The binder in this run, a nanobody, covers a patch of a winged helix-turn-helix transcriptional regulator from Nocardioides. The patch takes in helical surface, strand residues near the start of the chain and neighbouring loops. All structures and changes in binding described here are computed predictions, not measurements.

Target sequence: MIKVQNISLDPDTRRAWKGQDEVALSRKEFDLVHALITRAGDIVTRDELMRDVWHTSFWTSSKTIDVHLGWVRRKLGDDSRRPHLITTIRGKGLRFEKSEPAA

Starting nanobody: EVQLVESGGGLVQAGGSLRLFCAASGFSVRYVNIAWLRQAPGKRREWVALIKYTGKIDYADSVKDRFTISRDNAKNTVSLQMNSLKPEDTAIYFCARKIGSDYDLWGQGTQVTVSS

Predicted structure:
């Protein structure tokens, strides 16, 4: 069980929770959250995500990351305009936030 | 309940070898990043080695080429093979689960003593 903020992830059972409420994530959604949450507070680059989640060192587009991020944000109640869980760092990658940003 | 327990510490002469084990309970080591750290008497705890869930490995310069970290997913353990031991390697060795720049779970430690 890995917990950051109110998100809990169990990679052994591939289950996830927001607080006490279980959230159903697809395989790639789960793998995306897993890759980010183990490095909470750090920027994870798009190259790293394609390698670690999509298992490819060669890619022409990382749009699949953005599609899955959108689904993840919806399911975890994150706001894409002002995210409190997963921040897009433009030109760099994604960061799972260790704590909610100040309002 | 999640737990890490170290074992394999002991007394060894300089130049000798020792293998430490870190056993995990309540989660699988295959899905997390695990580090070894050590604390010598009167010193601050220092990082020794890291194995990421992706399989990527990093070592502190002071132990590079002498220590080898490895993971056994079937036994749910991470181990540290320590070769060419020196008296300055004397310390309590800890394994810990790393989340970002922080450690959220620690073992109790195992003593390694290297005599000259």
């Amino acid at each position: 069980m890995i917990k950051v903020q109110n998100i809990s992830l169990d990679p052994d059972t591939r289950r996830a929770w927001k607080g006490q409420d279980e959230v159903a994530l697809s395989r790639k959604e789960f793998d995306l959250v897993h890759a980010l949450i183990t490095r909470a507070g750090d920027i994870v680059t798009r190259d790293e995500l394609m390698r670690d989640v999509w298992h490819t060192s060669f890619w022409t587009s990382s749009k699949t990351i953005d599609v899955h991020l959108g689904w993840v944000r919806r399911k975890l109640g994150d706001d894409s305009r002002r995210p409190h869980l997963i921040t897009t760092i433009r030109g760099k990658g994604l960061r799972f936030e260790k704590s909610e940003p100040a309002a | 309940e999640v737990q890490l327990v170290e074992s394999g510490g002991g007394l060894v002469q300089a130049g000798g070898s020792l293998r430490l084990f870190c056993a995990a309970s309540g989660f699988s080591v295959r899905y997390v990043n695990i580090a070894w750290l050590r604390q010598a008497p009167g010193k601050r705890r220092e990082w020794v080695a890291l194995i990421k869930y992706t399989g990527k490995i990093d070592y502190a310069d002071s132990v590079k080429d002498r220590f080898t970290i490895s993971r056994d997913n079937a036994k749910n353990t991470v181990s540290l093979q320590m070769n060419s031991l020196k008296p300055e390697d004397t310390a309590i060795y800890f394994c810990a689960r790393k989340i970002g720049s922080d450690y959220d779970l620690w073992g109790q430690g195992t003593q390694v003593t290297v005599s000259s």

Residues are numbered sequentially along each chain, without an antibody numbering scheme. Each trial alters the current lead, initially the starting nanobody, and is compared with it.

Does R97S improve binding to the target? Prediction: no, binding declines sharply. The binder's Arg97, in CDR3, only grazes the target's Met1, and with serine the variant cannot be placed reliably. So light a contact hardly explains the loss; the arginine may also support its own loop.

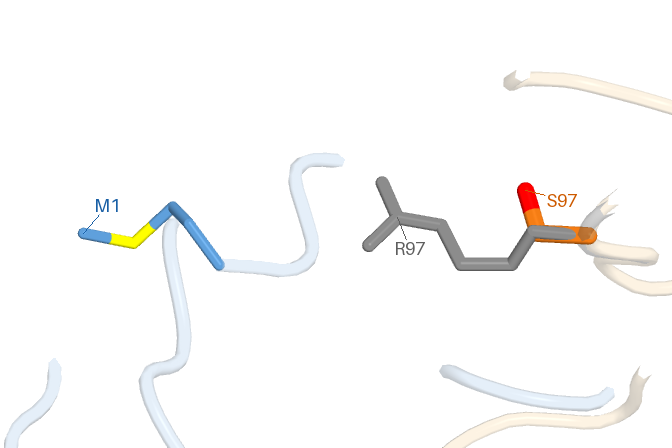
R97S laid onto the earlier design's pose near the target's Met1, with the old side chain gray, the new one orange and target residues blue. Dashes in these pictures mark polar contacts in a single prediction; a bond that most other predictions lack is treated as absent in the text.

How does S101E look for binding? Prediction: poor; binding deteriorates. Ser101 in CDR3 hydrogen-bonds to the target's Lys98. Glutamate could in principle pair with that lysine, but no dependable pose emerges, perhaps because the site suits a shorter side chain.

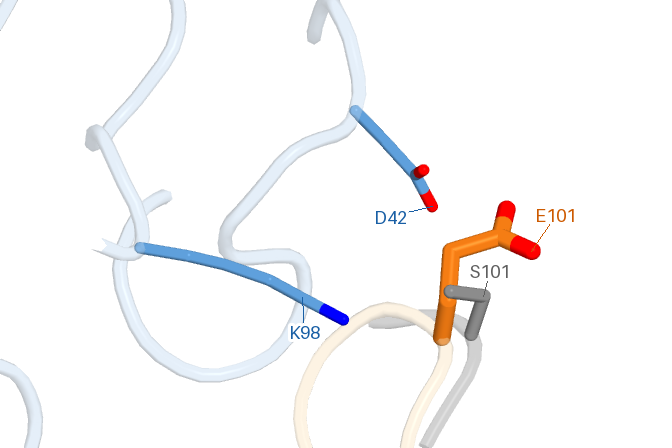
S101E laid onto the earlier design's pose, with the target's Asp42 and Lys98.

Would you expect Y31F with Y53F to loosen the binder's hold? Prediction: yes, it loosens. Tyr31 in CDR1 lies against the target's Pro11, Asp12 and His34, with a backbone hydrogen bond to His34, while Tyr53 in CDR2 also rests on His34. Removing both hydroxyls leaves the pose uncertain, and neither substitution can be blamed alone.

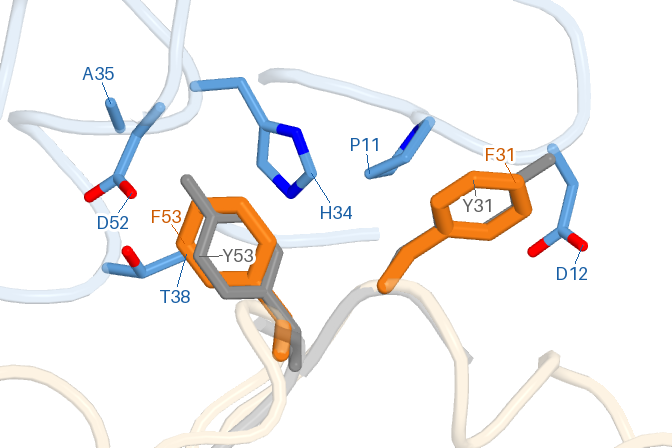
Y31F and Y53F, with the target's Pro11, Asp12, His34, Ala35, Thr38 and Asp52.

Does S28R give the target a stronger partner? Prediction: no, a weaker one. Ser28 in CDR1 hydrogen-bonds to the target's Asp12. Arginine offers a complementary charge, yet the variant finds no clear position, suggesting that a compact hydrogen-bonding group fits better.

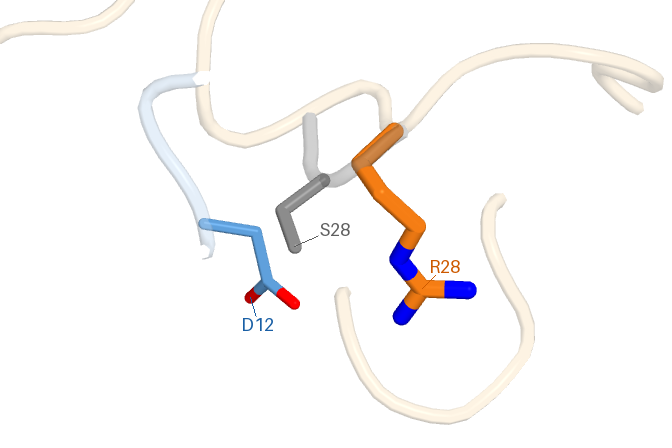
S28R beside the target's Asp12.

Would you keep the Y53D variant or drop it? Prediction: drop it; binding suffers badly. The binder gives up the ring that rests on the target's His34, and its placement becomes unreliable. A short, charged aspartate is probably a poor cover for this helix surface.

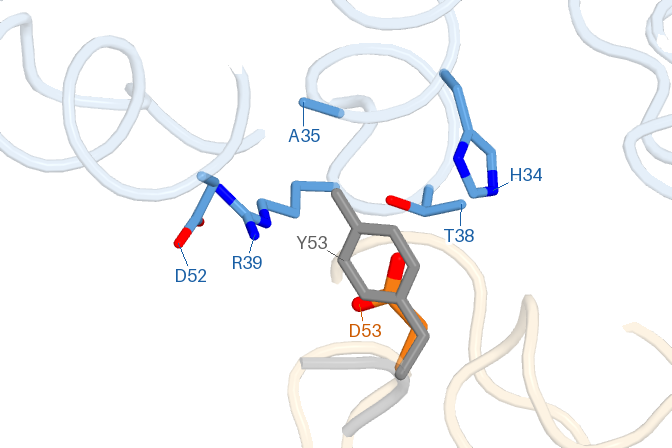
Y53D, with the target's His34, Ala35, Thr38, Arg39 and Asp52.

Is binding improved in the Y31W version? Prediction: no, it falls steeply. Tyrosine nestles against the target's Pro11, Asp12 and His34, whereas tryptophan yields no trustworthy pose. The double ring may be too bulky for that space.

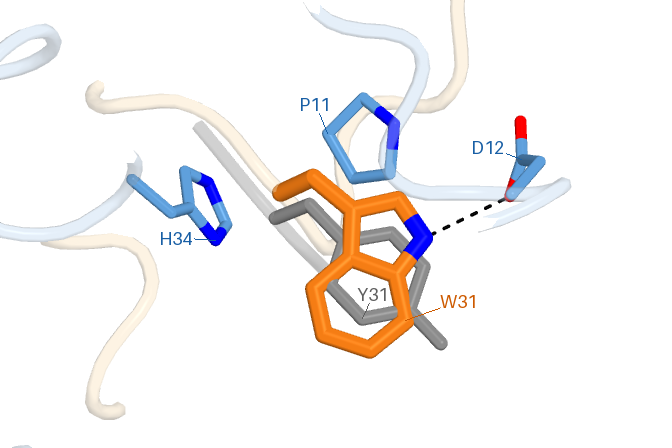
Y31W, with the target's Pro11, Asp12 and His34.

How do V32I and I57T together look for binding? Prediction: very poor; binding deteriorates greatly. Val32 in CDR1 touches the target's Ile2, while Ile57 in CDR2 has no lasting target contact. The variant cannot be positioned with confidence, and the contacts do not reveal which substitution is responsible.

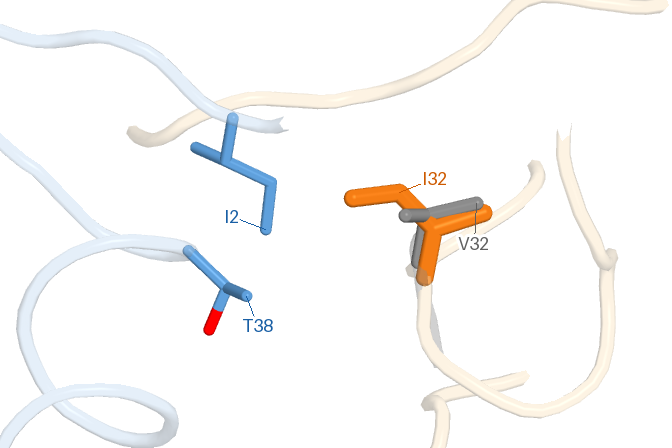
V32I, with the target's Ile2 and Thr38.

Would you expect N33D with K52R to loosen the hold? Prediction: no, the pair tightens it greatly, and this variant becomes the current lead. Position 33 in CDR1 brushes the target's Thr38 both before and after. In CDR2, Lys52 has no stable contact, while Arg52 comes close to the target's Arg39, a like charge. Elsewhere, the binder's Ile99 gains packing against the target's Ile2.

These contacts explain the gain only partly. Asp33 might offset the nearby positive charges, or the loops might settle differently, but neither substitution is tested alone.

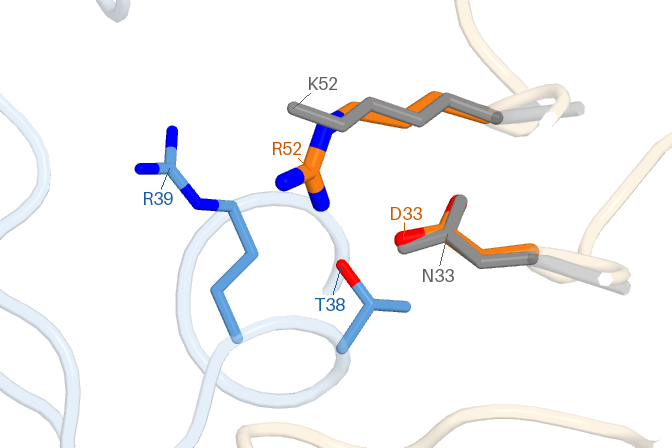
K52R and N33D, with the target's Thr38 and Arg39.

Does Y53D, made on this new lead, give the target a stronger partner? Prediction: no, a far weaker one. Tyr53 now lies across the target's His34, Ala35 and Thr38 and hydrogen-bonds to the backbone of Ala35. Aspartate again leaves the pose unresolved, consistent with a need for tyrosine's reach and broad face.

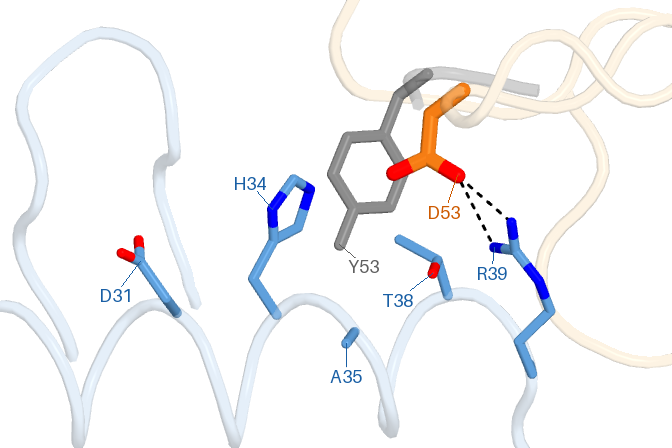
Y53D, with the target's Asp31, His34, Ala35, Thr38 and Arg39.

Would you keep Y53N or drop it? Prediction: drop it; binding suffers heavily. Asn53 trades tyrosine's contacts for a hydrogen bond to the target's Arg39, and the binder's Asp33 gains a salt bridge to the same arginine. Meanwhile, the binder's Thr54 loses its packing on the target's Asp52. The new polar contacts apparently cannot repay the lost packing, even with an uncharged replacement.

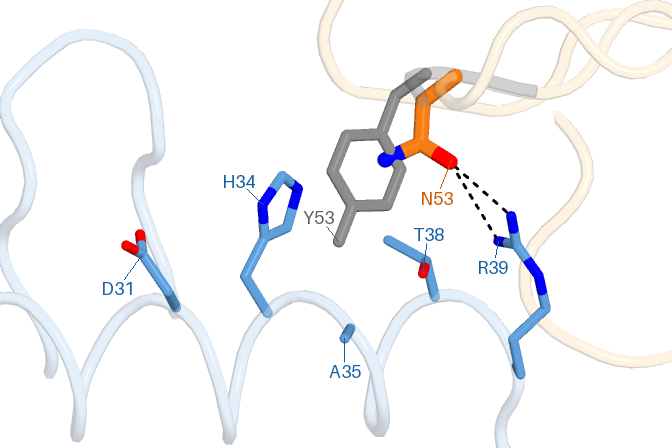
Y53N, with the target's Asp31, His34, Ala35, Thr38 and Arg39.

Does I99Y improve binding over the current lead? Prediction: no, binding declines sharply. Ile99 in CDR3 makes a hydrophobic contact with the target's Ile2. Tyrosine gives no settled pose, possibly because its long ring cannot fit where the branched side chain sits.

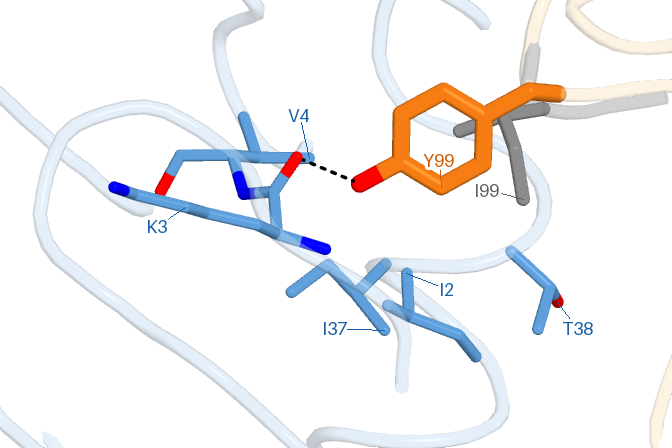
I99Y, with the target's Ile2, Lys3, Val4, Ile37 and Thr38.

How does S28H look for binding? Prediction: poor; binding worsens. Histidine keeps serine's hydrogen bond to the target's Asp12 and also presses against it, while the binder's Arg52 gains packing on the target's Arg39. The contacts do not explain the decline, though both larger residues tried at position 28 fare worse than serine.

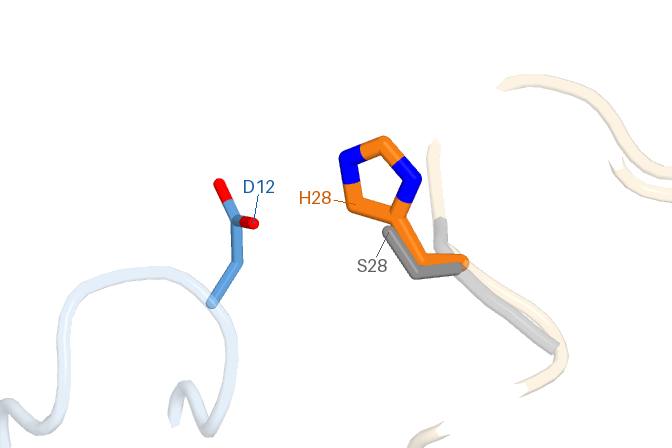
S28H beside the target's Asp12.

Would you expect Y31L to loosen the hold? Prediction: no, it tightens it, and Leu31 joins the current lead. Leucine keeps the packing on the target's Pro11 and Asp12 and the backbone hydrogen bond to His34, giving up only the packing on His34. Given the result with tryptophan, a smaller, nonaromatic side chain may simply fit more comfortably.

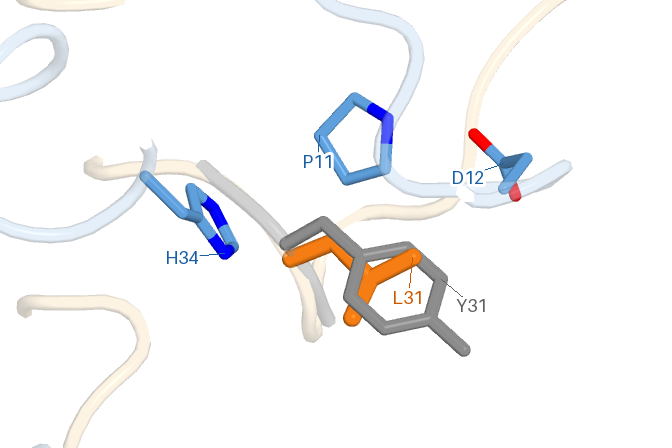
Y31L, with the target's Pro11, Asp12 and His34.

Does Y53N with S101W give the target a stronger partner? Prediction: no, a much weaker one. The pair removes Tyr53 from the target's helix and the serine that bonds to the target's Lys98, leaving no credible pose. Y53N is already very costly alone in an earlier lead, so tryptophan's share is unknown.

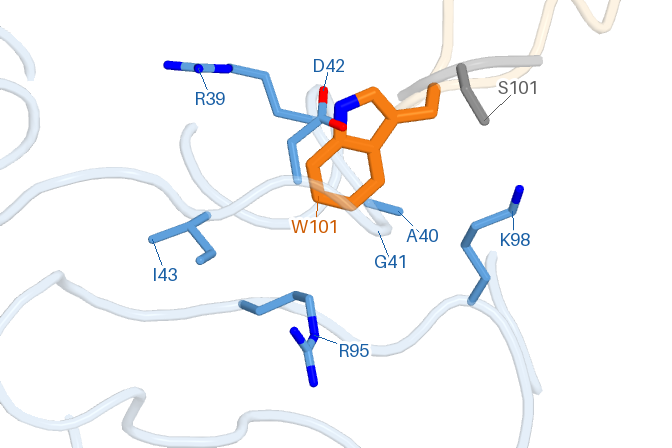
S101W laid onto the earlier design's pose, with target residues including Arg39, Asp42, Arg95 and Lys98.

Would you keep R97I or drop it? Prediction: drop it; binding suffers severely. In the current lead, Arg97 hydrogen-bonds to the backbone of the target's Met1. Isoleucine's side chain cannot do that, and the pose becomes doubtful. Together with the serine result, this suggests that arginine's length and polar tip both matter.

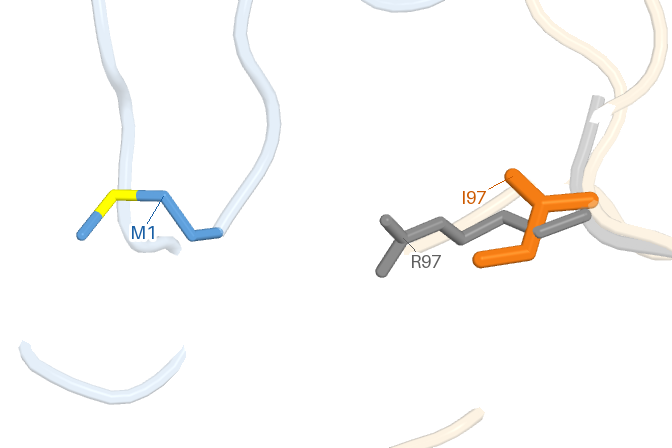
R97I laid onto the earlier design's pose, near the target's Met1.

Does the V32Y version bind better than the current lead? Prediction: yes, binding improves, and Tyr32 is carried forward. Val32 by now only skims the target's Ile2. Tyrosine lies against both Ile2 and Pro11 and hydrogen-bonds to the backbone of Met1, so it probably fills space that valine cannot reach.

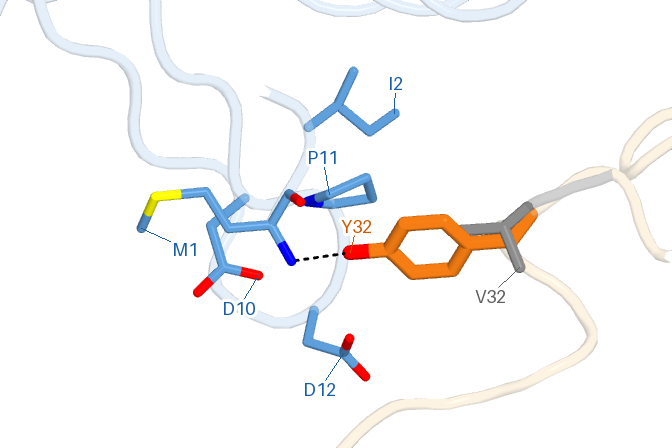
V32Y, with the target's Met1, Ile2, Asp10, Pro11 and Asp12.

How does D102T look for binding? Prediction: unremarkable, with binding about the same, so the lead keeps Asp102. This CDR3 aspartate forms a salt bridge with the target's Lys98, while threonine makes no persistent contact. The bridge seems to add little, as often happens when water competes for charged groups.

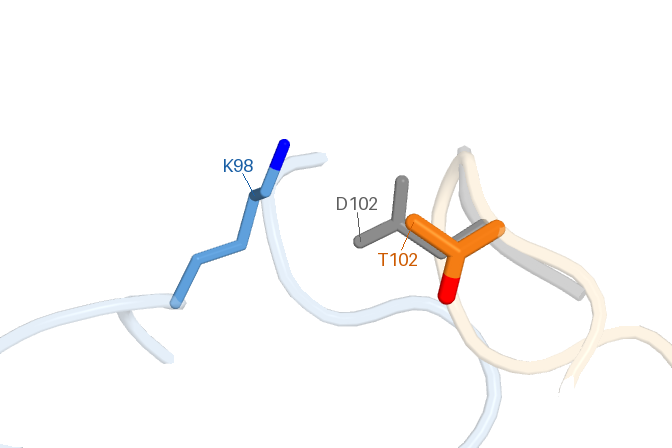
D102T beside the target's Lys98.

Would you expect K56V to loosen the hold? Prediction: no, the hold is essentially unchanged, and the lead stays as it is. Lys56 in CDR2 has no regular target contact, and valine only brushes the target's Arg51. The position appears peripheral.

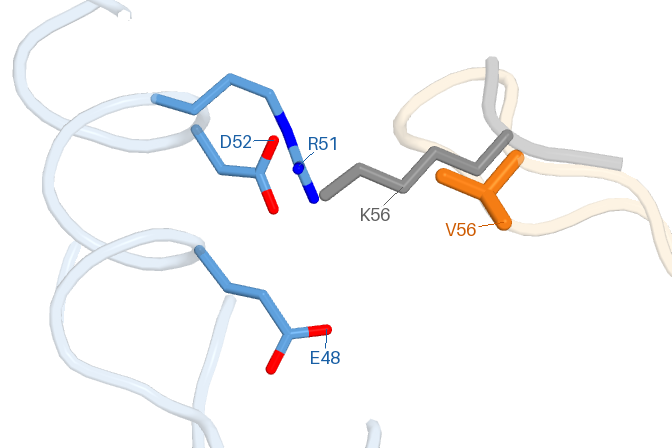
K56V, with the target's Glu48, Arg51 and Asp52.

The best design overall carries Y31L, V32Y, N33D and K52R. It is predicted to bind far better than the starting nanobody, and its interface is modelled with confidence.

Final nanobody: EVQLVESGGGLVQAGGSLRLFCAASGFSVRLYDIAWLRQAPGKRREWVALIRYTGKIDYADSVKDRFTISRDNAKNTVSLQMNSLKPEDTAIYFCARKIGSDYDLWGQGTQVTVSS

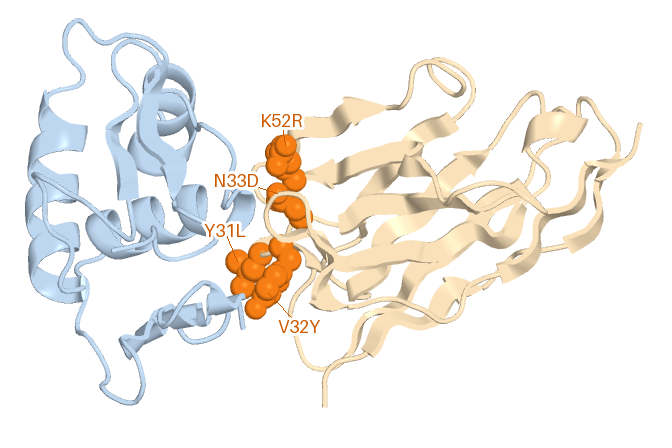
The whole final complex, with the target pale blue, the binder pale orange and the side chains that differ from the start as orange spheres.

For this target, the predictions favor close packing backed by hydrogen bonds to its backbone. Along the target's helix, they favor tyrosine at binder position 53, covering His34, Ala35 and Thr38. Asp33 and Arg52 are favored as a pair near the target's Thr38 and Arg39. The final design also retains Thr54 against the target's Asp52 and a backbone hydrogen bond from Gly100 to the target's Thr38, though neither position is varied.

Around the target's Met1, Ile2, Pro11 and Asp12, the predictions favor a medium-sized aliphatic leucine at binder position 31, a far-reaching tyrosine at 32, a hydrogen-bonding arginine at 97 and a branched isoleucine at 99. Small serines are preferred at 28 and 101, facing the target's Asp12 and Lys98. Positions 56 and 102 tolerate the replacements tried.

The predictions argue against short polar residues at 53, extra bulk at 28, 31 or 99, and removing the arginine at 97. They also discourage adding a charge merely because its opposite lies nearby, as with arginine at 28 or glutamate at 101.